The site on this tetratricopeptide repeat protein from Actinomycetes asks a binder to satisfy three kinds of surface at once. At one end lie the aromatic residues Y4, Y7 and W8. In the middle, N42, S45, Q46 and N84 form a polar stretch. At the other end, P80, P122, H121 and H123 sit close to the acids D81 and D120. The starting binder was a nanobody, numbered here sequentially along its chain. All structures and outcomes below were computed by a prediction model, not measured, and real binding may differ.

Target sequence: TRSYLAYWRGQAGDAAGAAAAFEQLLTDRVRVQGEDHPDTLNTRSQLAYWRGQAGDAAGAAAAYEQLLTDQVRVQGEDHPDTLNTRSQLAYWRGQAGDAAGAAAAYEQLLPDQVRVQGEDHPHTLTTRRQLAYWREKARETPRA

Starting nanobody: EVQLVESGGGLVQAGGSLRLSCVASGIPISGHELAWYRQPPGNERDWVATIVGDETFYADSVKGRFTVSRDNAKNTLYLQMNSLEPEDTATYYCWDYPFQIWGQGTLVTVSS

Predicted starting complex, target first:
């Protein structure tokens, strides 16, 4: 399948190639299934991820921000895919150099994950670790 | 084409048991994070259980009653549901990471 092949191309170390493949797939999915279809939204998520892995952290964050707006509208604030996108947005903001922004985003996400998914959900546990990491990173770069 | 297909849902009396299956096609599940979610009518999807490698995780509401497992040779994820309660009534979905795809769901109805 095209998404399976694109994903494993990225896992083999060709992040730019993976991003290009997901971009082509996205064009077809928008045409065939429409912009709001779950497969189309998932393809946007994969494309954003691989753009970030290819070195464009700021571009990845921007893409996840746009995706989040559409997922809230189409799927709702508490949908698991919407929560995952908030996590990805926070991560890529941090990778783009905004450690304080990343920490703030994870801080806001954590109570929603606890409420919706519970304390023991693996993604809730990951958010706790990410929040601690980005808080420390924000302290390491105090204003001059 | 990558697909997850749930089955095994149905009508069951409170206190009863069901075993749900989720068969993956077009991808291997070995090494993936696999999860069960449920969506009660008119509500959001709630997390139920996750399996990553040999490690399992459960929502508080199902701990001790539900067991998630997988059979890599059959490319299938399972959810054994025991001591079912009316509050377990929902459409049950399986979910796969890294592809972040959902199955079509299987309806479980628990009558009192």
């Amino acid at each position: 399948t095209r998404s399976y092949l694109a994903y494993w191309r990225g896992q083999a170390g060709d992040a730019a190639g993976a991003a290009a493949a997901f971009e082509q797939l996205l064009t077809d999915r928008v045409r065939v299934q429409g912009e709001d279809h779950p497969d189309t939204l998932n393809t946007r998520s994969q494309l954003a991820y691989w753009r970030g892995q290819a070195g464009d952290a700021a571009g990845a964050a921007a893409a996840y921000e746009q995706l989040l707006t559409d997922q809230v509208r189409v799927q709702g604030e508490d949908h698991p895919d919407t929560l995952n996108t908030r996590s990805q947005l926070a991560y890529w903001r941090g990778q783009a150099g905004d450690a304080a922004g990343a920490a703030a985003a994870y801080e806001q996400l954590l109570p929603d994950q606890v409420r919706v998914q519970g304390e023991d959900h693996p993604h809730t546990l990951t958010t706790r670790r990410q929040l601690a990491y980005w808080r420390e990173k924000a302290r390491e770069t105090p204003r001059a | 084409e990558v697909q997850l297909v749930e089955s095994g849902g149905g009508l069951v009396q409170a206190g009863g048991s069901l075993r749900l299956s989720c068969v993956a096609s077009g991808i291997p599940i070995s090494g993936h994070e696999l999860a069960w979610y449920r969506q009660p009518p008119g509500n959001e999807r709630d997390w139920v259980a996750t399996i990553v490698g040999d490690e399992t995780f459960y929502a508080d509401s199902v701990k001790g009653r539900f067991t998630v497992s997988r059979d890599n040779a059959k490319n299938t994820l399972y959810l054994q549901m025991n001591s079912l309660e009316p509050e377990d009534t929902a459409t049950y979905y399986c979910w796969d990471y890294p592809f972040q795809i959902w199955g079509q769901g299987t309806l479980v109805t628990v009558s009192s």

In the starting model, CDR1 placed I27 and P28 on target Y4 and hydrogen-bonded E33 to H123. CDR2 set T50 and F57 against P122. In CDR3, W95 packed on H123, while P98 and F99 covered the tyrosines. The framework added W47 around P122, W102 by P80 and D81, and a salt bridge from K63 to D120. Each variant below was built on the running best, which at first was this design.

Variant 1 combined E33→F in CDR1 with W95→S in CDR3. Both old residues met target H123, E33 through a hydrogen bond and W95 by packing. Computed binding went down, and the running best stayed as it was. The model did not place the variant confidently, so its new contacts cannot be described. A likely reason is that phenylalanine's side chain cannot hydrogen-bond and serine offers little surface, leaving H123 poorly served.

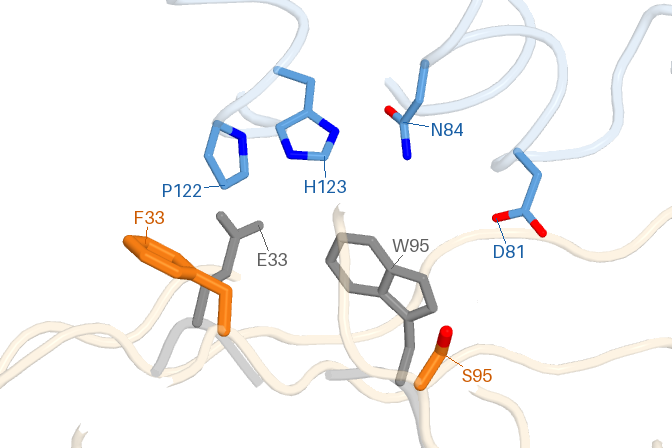
Close-up of E33→F and W95→S, with the old side chains in gray, the new ones in orange and target residues D81, N84, P122 and H123 in blue, the variant laid onto the earlier pose. Here and below, any dashes link polar atoms that lie close in one sampled model; the text goes by what most predictions agree on, which may be fewer bonds.

Variant 2 carried F57→E in CDR2 and P98→N in CDR3. F57 had packed on target P122; P98 had packed on Y7, with a backbone hydrogen bond to Q46. Computed binding went down again, and the mutations were dropped. No reliable placement emerged. Glutamate probably suited its position poorly, since it swaps a greasy ring against proline for a negative charge in a region that also holds D120.

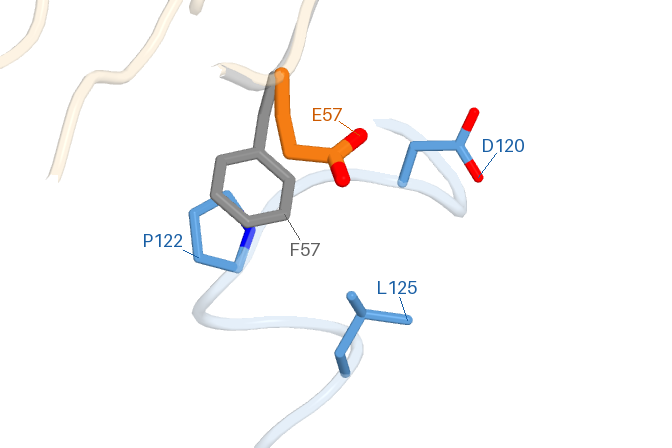
Close-up of F57→E with target residues D120, P122 and L125, the variant laid onto the earlier pose.

Variant 3 paired E33→T with T50→L, replacing the hydrogen bond to target H123 and a CDR2 contact with P122. The result was another decline in computed binding, with the running best retained. The binding pose was too uncertain to read. Threonine is shorter than glutamate and uncharged, which may have cost the contact with H123, though the share owed to T50→L is unknown.

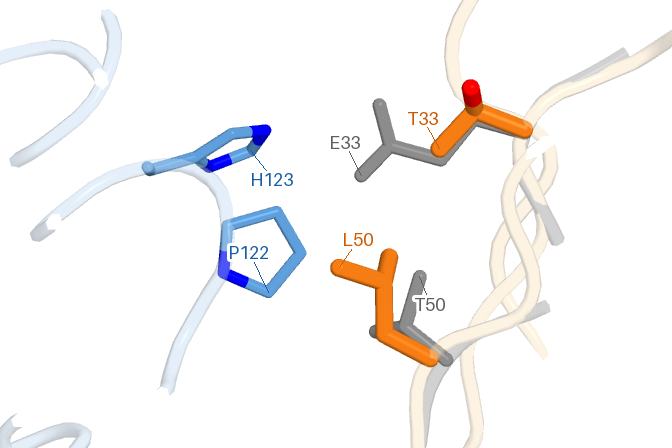
Close-up of E33→T and T50→L with target residues P122 and H123, the variant laid onto the earlier pose.

Variant 4 changed two CDR3 neighbors, P98→L and Q100→I. P98 held Y7 and, through its backbone, Q46; Q100 only grazed N42 and S45. Computed binding stayed about level, so the running best was not replaced. L98 kept both contacts of its predecessor, and I100 made light contact with N42, S45, D81 and N84. The binder's Y97 gained a hydrogen bond to N84 and packing on H123. Isoleucine's side chain cannot hydrogen-bond to these polar neighbors, which may have offset the gains at Y97.

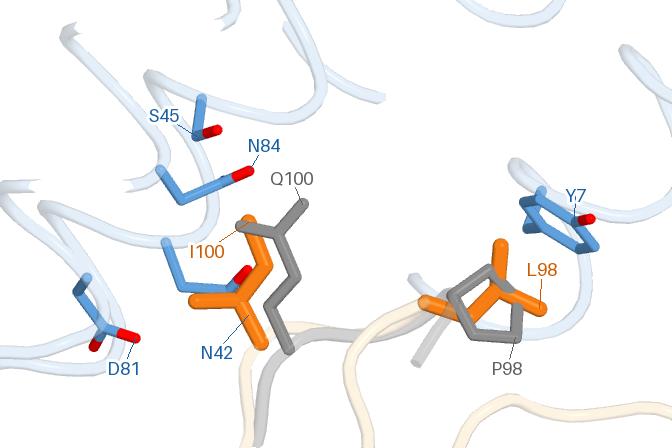
Close-up of P98→L and Q100→I with target residues Y7, N42, S45, D81 and N84.

Variant 5 kept P98→L but joined it to P28→I in CDR1, where the proline had packed on target Y4. Computed binding went down, and neither mutation was carried forward. The new contacts could not be resolved with confidence. Because P98→L had held level in other company, suspicion falls on P28→I, but the pair does not prove it.

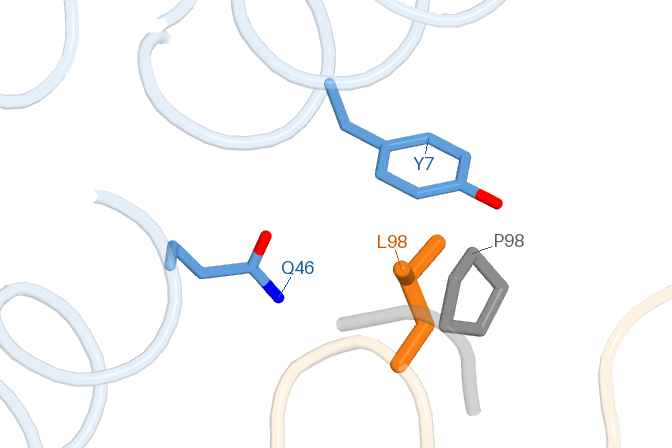
Close-up of P98→L with target residues Y7 and Q46.

Variant 6 introduced P98→N and Q100→K, again at the residues touching Y7 and Q46, and N42 and S45. Here computed binding went up, and both mutations entered the running best. N98 still packed on Y7 but lost the backbone hydrogen bond to Q46, while K100 lightly touched N42, S45, Q46 and N84. Elsewhere, E1 reached T1, Y97 packed on H123 and F99 added S3, at the cost of F99's backbone hydrogen bond to N42. Lysine's long, polar side chain probably fits this polar stretch, though the contribution of N98 was not isolated.

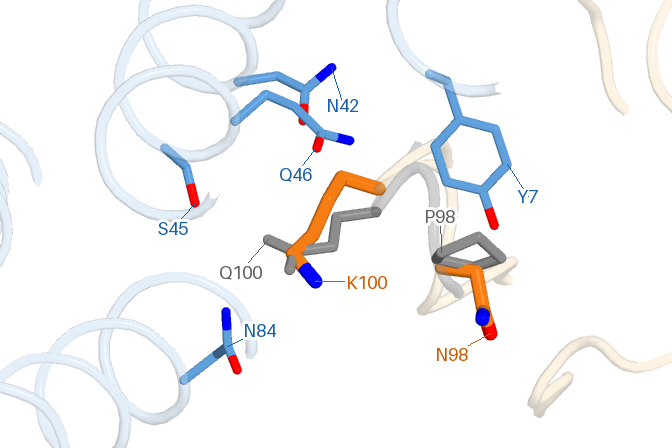
Close-up of P98→N and Q100→K with target residues Y7, N42, S45, Q46 and N84.

Variant 7 enlarged two CDR3 aromatics, Y97→W and F99→W. Y97 had hydrogen-bonded to N84 and packed on N84 and H123; F99 had packed on S3, Y4 and Y7. Computed binding went down, and the tyrosine and phenylalanine were kept. The model gave no dependable pose. Two added tryptophans may have been too bulky alongside the existing W95, but the contacts cannot confirm this.

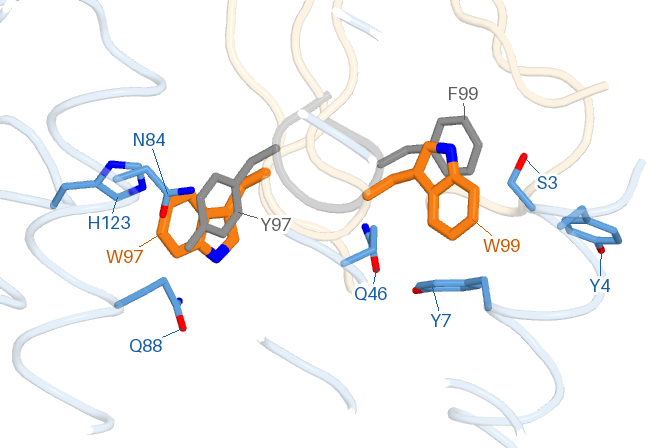
Close-up of Y97→W and F99→W with target residues S3, Y4, Y7, Q46, N84, Q88 and H123.

Variant 8 altered adjacent CDR1 residues, H32→F and E33→H. H32 had hydrogen-bonded to and packed on target Y7, and E33 had done the same with H123. Computed binding went down sharply, leaving the running best in place. The interface was not confidently modeled. Losing the polar group of H32 and the acid facing H123 is a plausible joint cause.

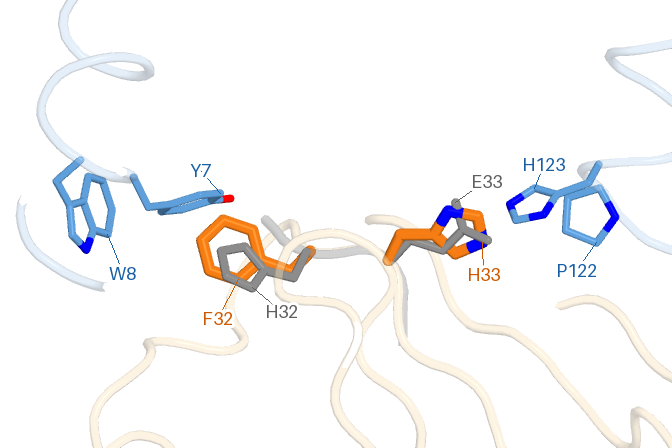
Close-up of H32→F and E33→H with target residues Y7, W8, P122 and H123, the variant laid onto the earlier pose.

Variant 9 also changed CDR1, with G26→W and E33→I. G26 had only skimmed Y4, whereas E33 held H123. A steep fall in computed binding followed, and both mutations were discarded. Where the new side chains settled is unclear. Isoleucine cannot replace glutamate's charge or hydrogen bond, but the bulky W26 may have contributed too.

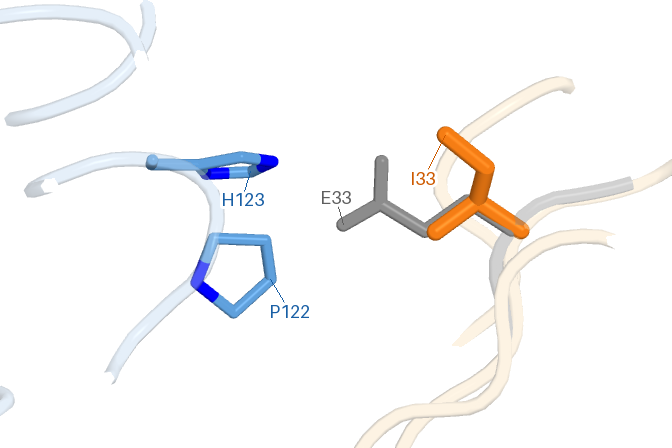
Close-up of E33→I with target residues P122 and H123, the variant laid onto the earlier pose.

Variant 10 combined P28→I with T50→G, affecting the contacts with Y4 and P122 respectively. Computed binding went down by a large margin, so the running best stood. Once more the predicted pose was not trustworthy. Glycine has no side chain to cover P122, which probably explains part of the loss.

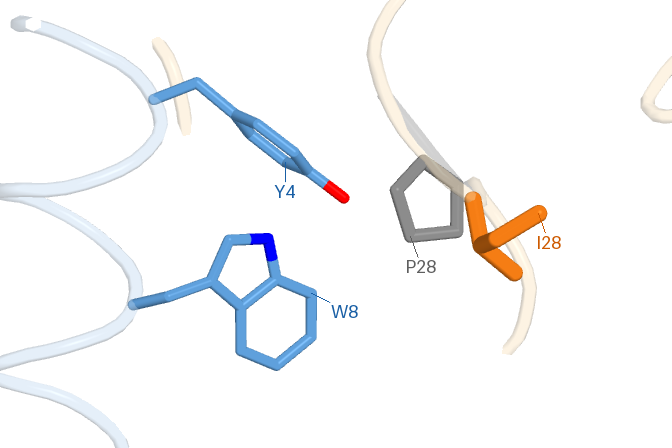
Close-up of P28→I with target residues Y4 and W8, the variant laid onto the earlier pose.

Variant 11 joined W95→M to F99→W in CDR3. W95 had packed on H123, and F99 on S3, Y4 and Y7. Computed binding went up, and the pair became part of the running best. M95 left H123 and only brushed D81, while W99 kept all three of F99's partners. Tryptophan's larger aromatic surface probably suits the two tyrosines; what M95 contributed is not explained by its sparse contacts.

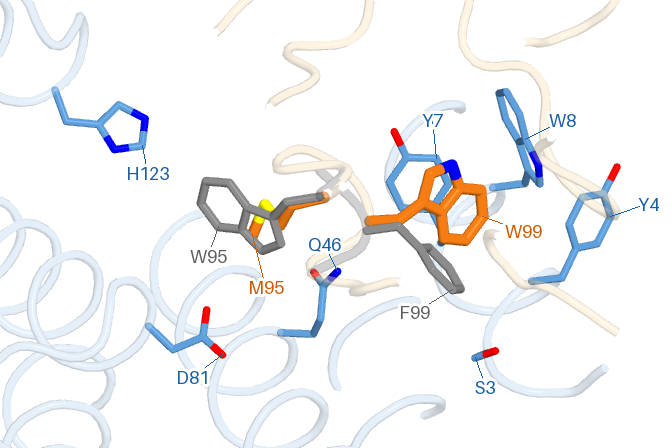
Close-up of W95→M and F99→W with target residues S3, Y4, Y7, W8, Q46, D81 and H123.

Variant 12 brought F57→I in CDR2 and Y97→T in CDR3. F57 had packed on P122 and L125, and Y97 had bonded to N84 while packing on N84 and H123. Computed binding went down sharply, and the running best was unchanged. The new arrangement could not be determined. Both mutations removed an aromatic ring, a probable common cause.

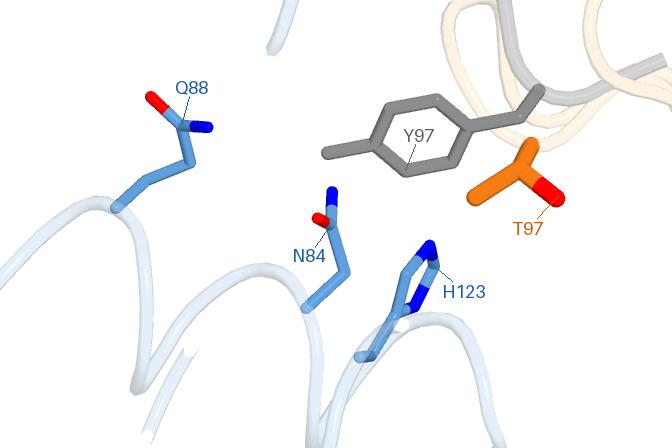
Close-up of Y97→T with target residues N84, Q88 and H123, the variant laid onto the earlier pose.

Variant 13 tested the same two positions with F57→Y and Y97→W. The old residues were again those on P122 and L125, and on N84 and H123. This time computed binding went up by a large margin, and both mutations were carried forward. Y57 kept P122 but not L125; W97 gave up the hydrogen bond to N84, yet packed on P80, N84 and H123. The broader aromatic surface of W97 against proline and histidine is the likelier source of the gain, although the pair was not separated.

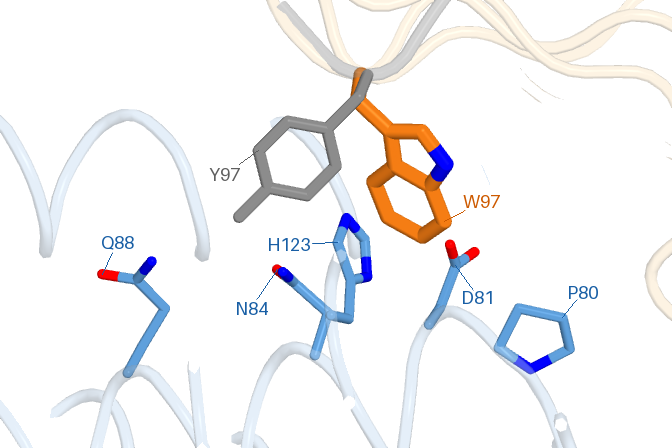
Close-up of Y97→W with target residues P80, D81, N84, Q88 and H123.

Variant 14 changed CDR2 through T50→A and Y58→K. T50 had packed on P122, and Y58 had made slight contact with D120. Computed binding went down, and the running best was kept. A50 only grazed P122, and K58 found no steady partner despite the nearby acid. W97 moved onto H121 and P122, away from P80 and N84, and E33 lost its hydrogen bond to H123. Alanine's smaller side chain probably weakened the hold on P122.

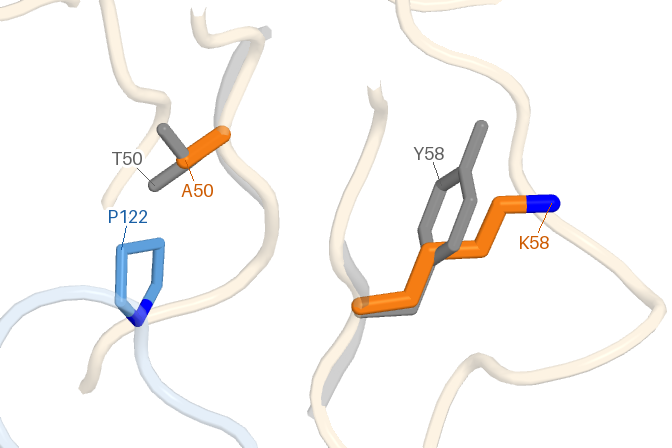
Close-up of T50→A and Y58→K with target residue P122.

Variant 15 replaced two CDR3 tryptophans, W97→H and W99→M. W97 had packed on P80, N84 and H123; W99 had covered S3, Y4 and Y7, with a backbone hydrogen bond to Q46. Computed binding went down sharply, and both tryptophans stayed. No confident contacts could be assigned. The likely cause is the loss of broad aromatic surface at both places.

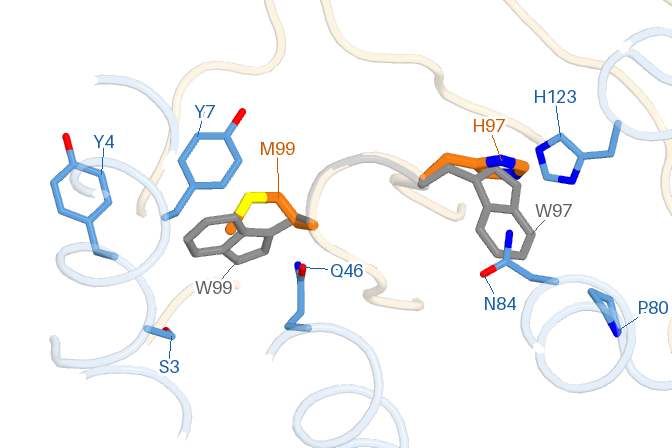
Close-up of W97→H and W99→M with target residues S3, Y4, Y7, Q46, P80, N84 and H123, the variant laid onto the earlier pose.

The overall best was therefore variant 13, which carries F57→Y, W95→M, Y97→W, P98→N, F99→W and Q100→K. Its computed binding is far above that of the starting design, and its interface is confidently predicted. K100 now packs on N42 and Q46 and hydrogen-bonds to S45, while its backbone bonds to N42.

Final nanobody: EVQLVESGGGLVQAGGSLRLSCVASGIPISGHELAWYRQPPGNERDWVATIVGDETYYADSVKGRFTVSRDNAKNTLYLQMNSLEPEDTATYYCMDWNWKIWGQGTLVTVSS

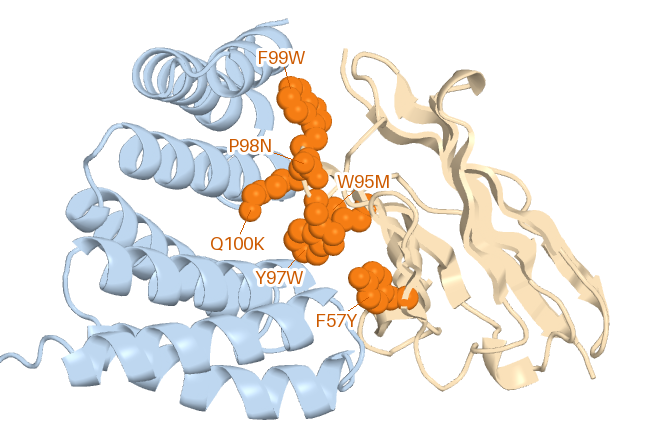
The whole final complex, with the target in pale blue, the binder in pale orange and the side chains that differ from the start shown as orange spheres.

For this target, the predictions favor a CDR3 with broad aromatic side chains at 97 and 99: W97 for P80, N84 and H123, and W99 for S3, Y4 and Y7. Context matters, because the same two tryptophans fared poorly together while W95 was present and F57 unchanged. Between them and the polar stretch, a long, polar, positively charged residue at 100 looks favorable, with N98 acceptable beside it.

In CDR1, E33 is best kept: phenylalanine, threonine, histidine and isoleucine all accompanied losses, always with a second mutation. P28 also looks worth keeping, since isoleucine fell in both pairings. In CDR2, position 57 favors an aromatic ring over P122, and T50 appears to suit its place better than leucine, glycine or alanine. The framework contacts from Y37, W47, K63 and W102 were never varied, so their importance is only suggested by the model. The main things to avoid are a negative charge at 57, small or non-aromatic side chains at 97, and the loss of the acid facing H123.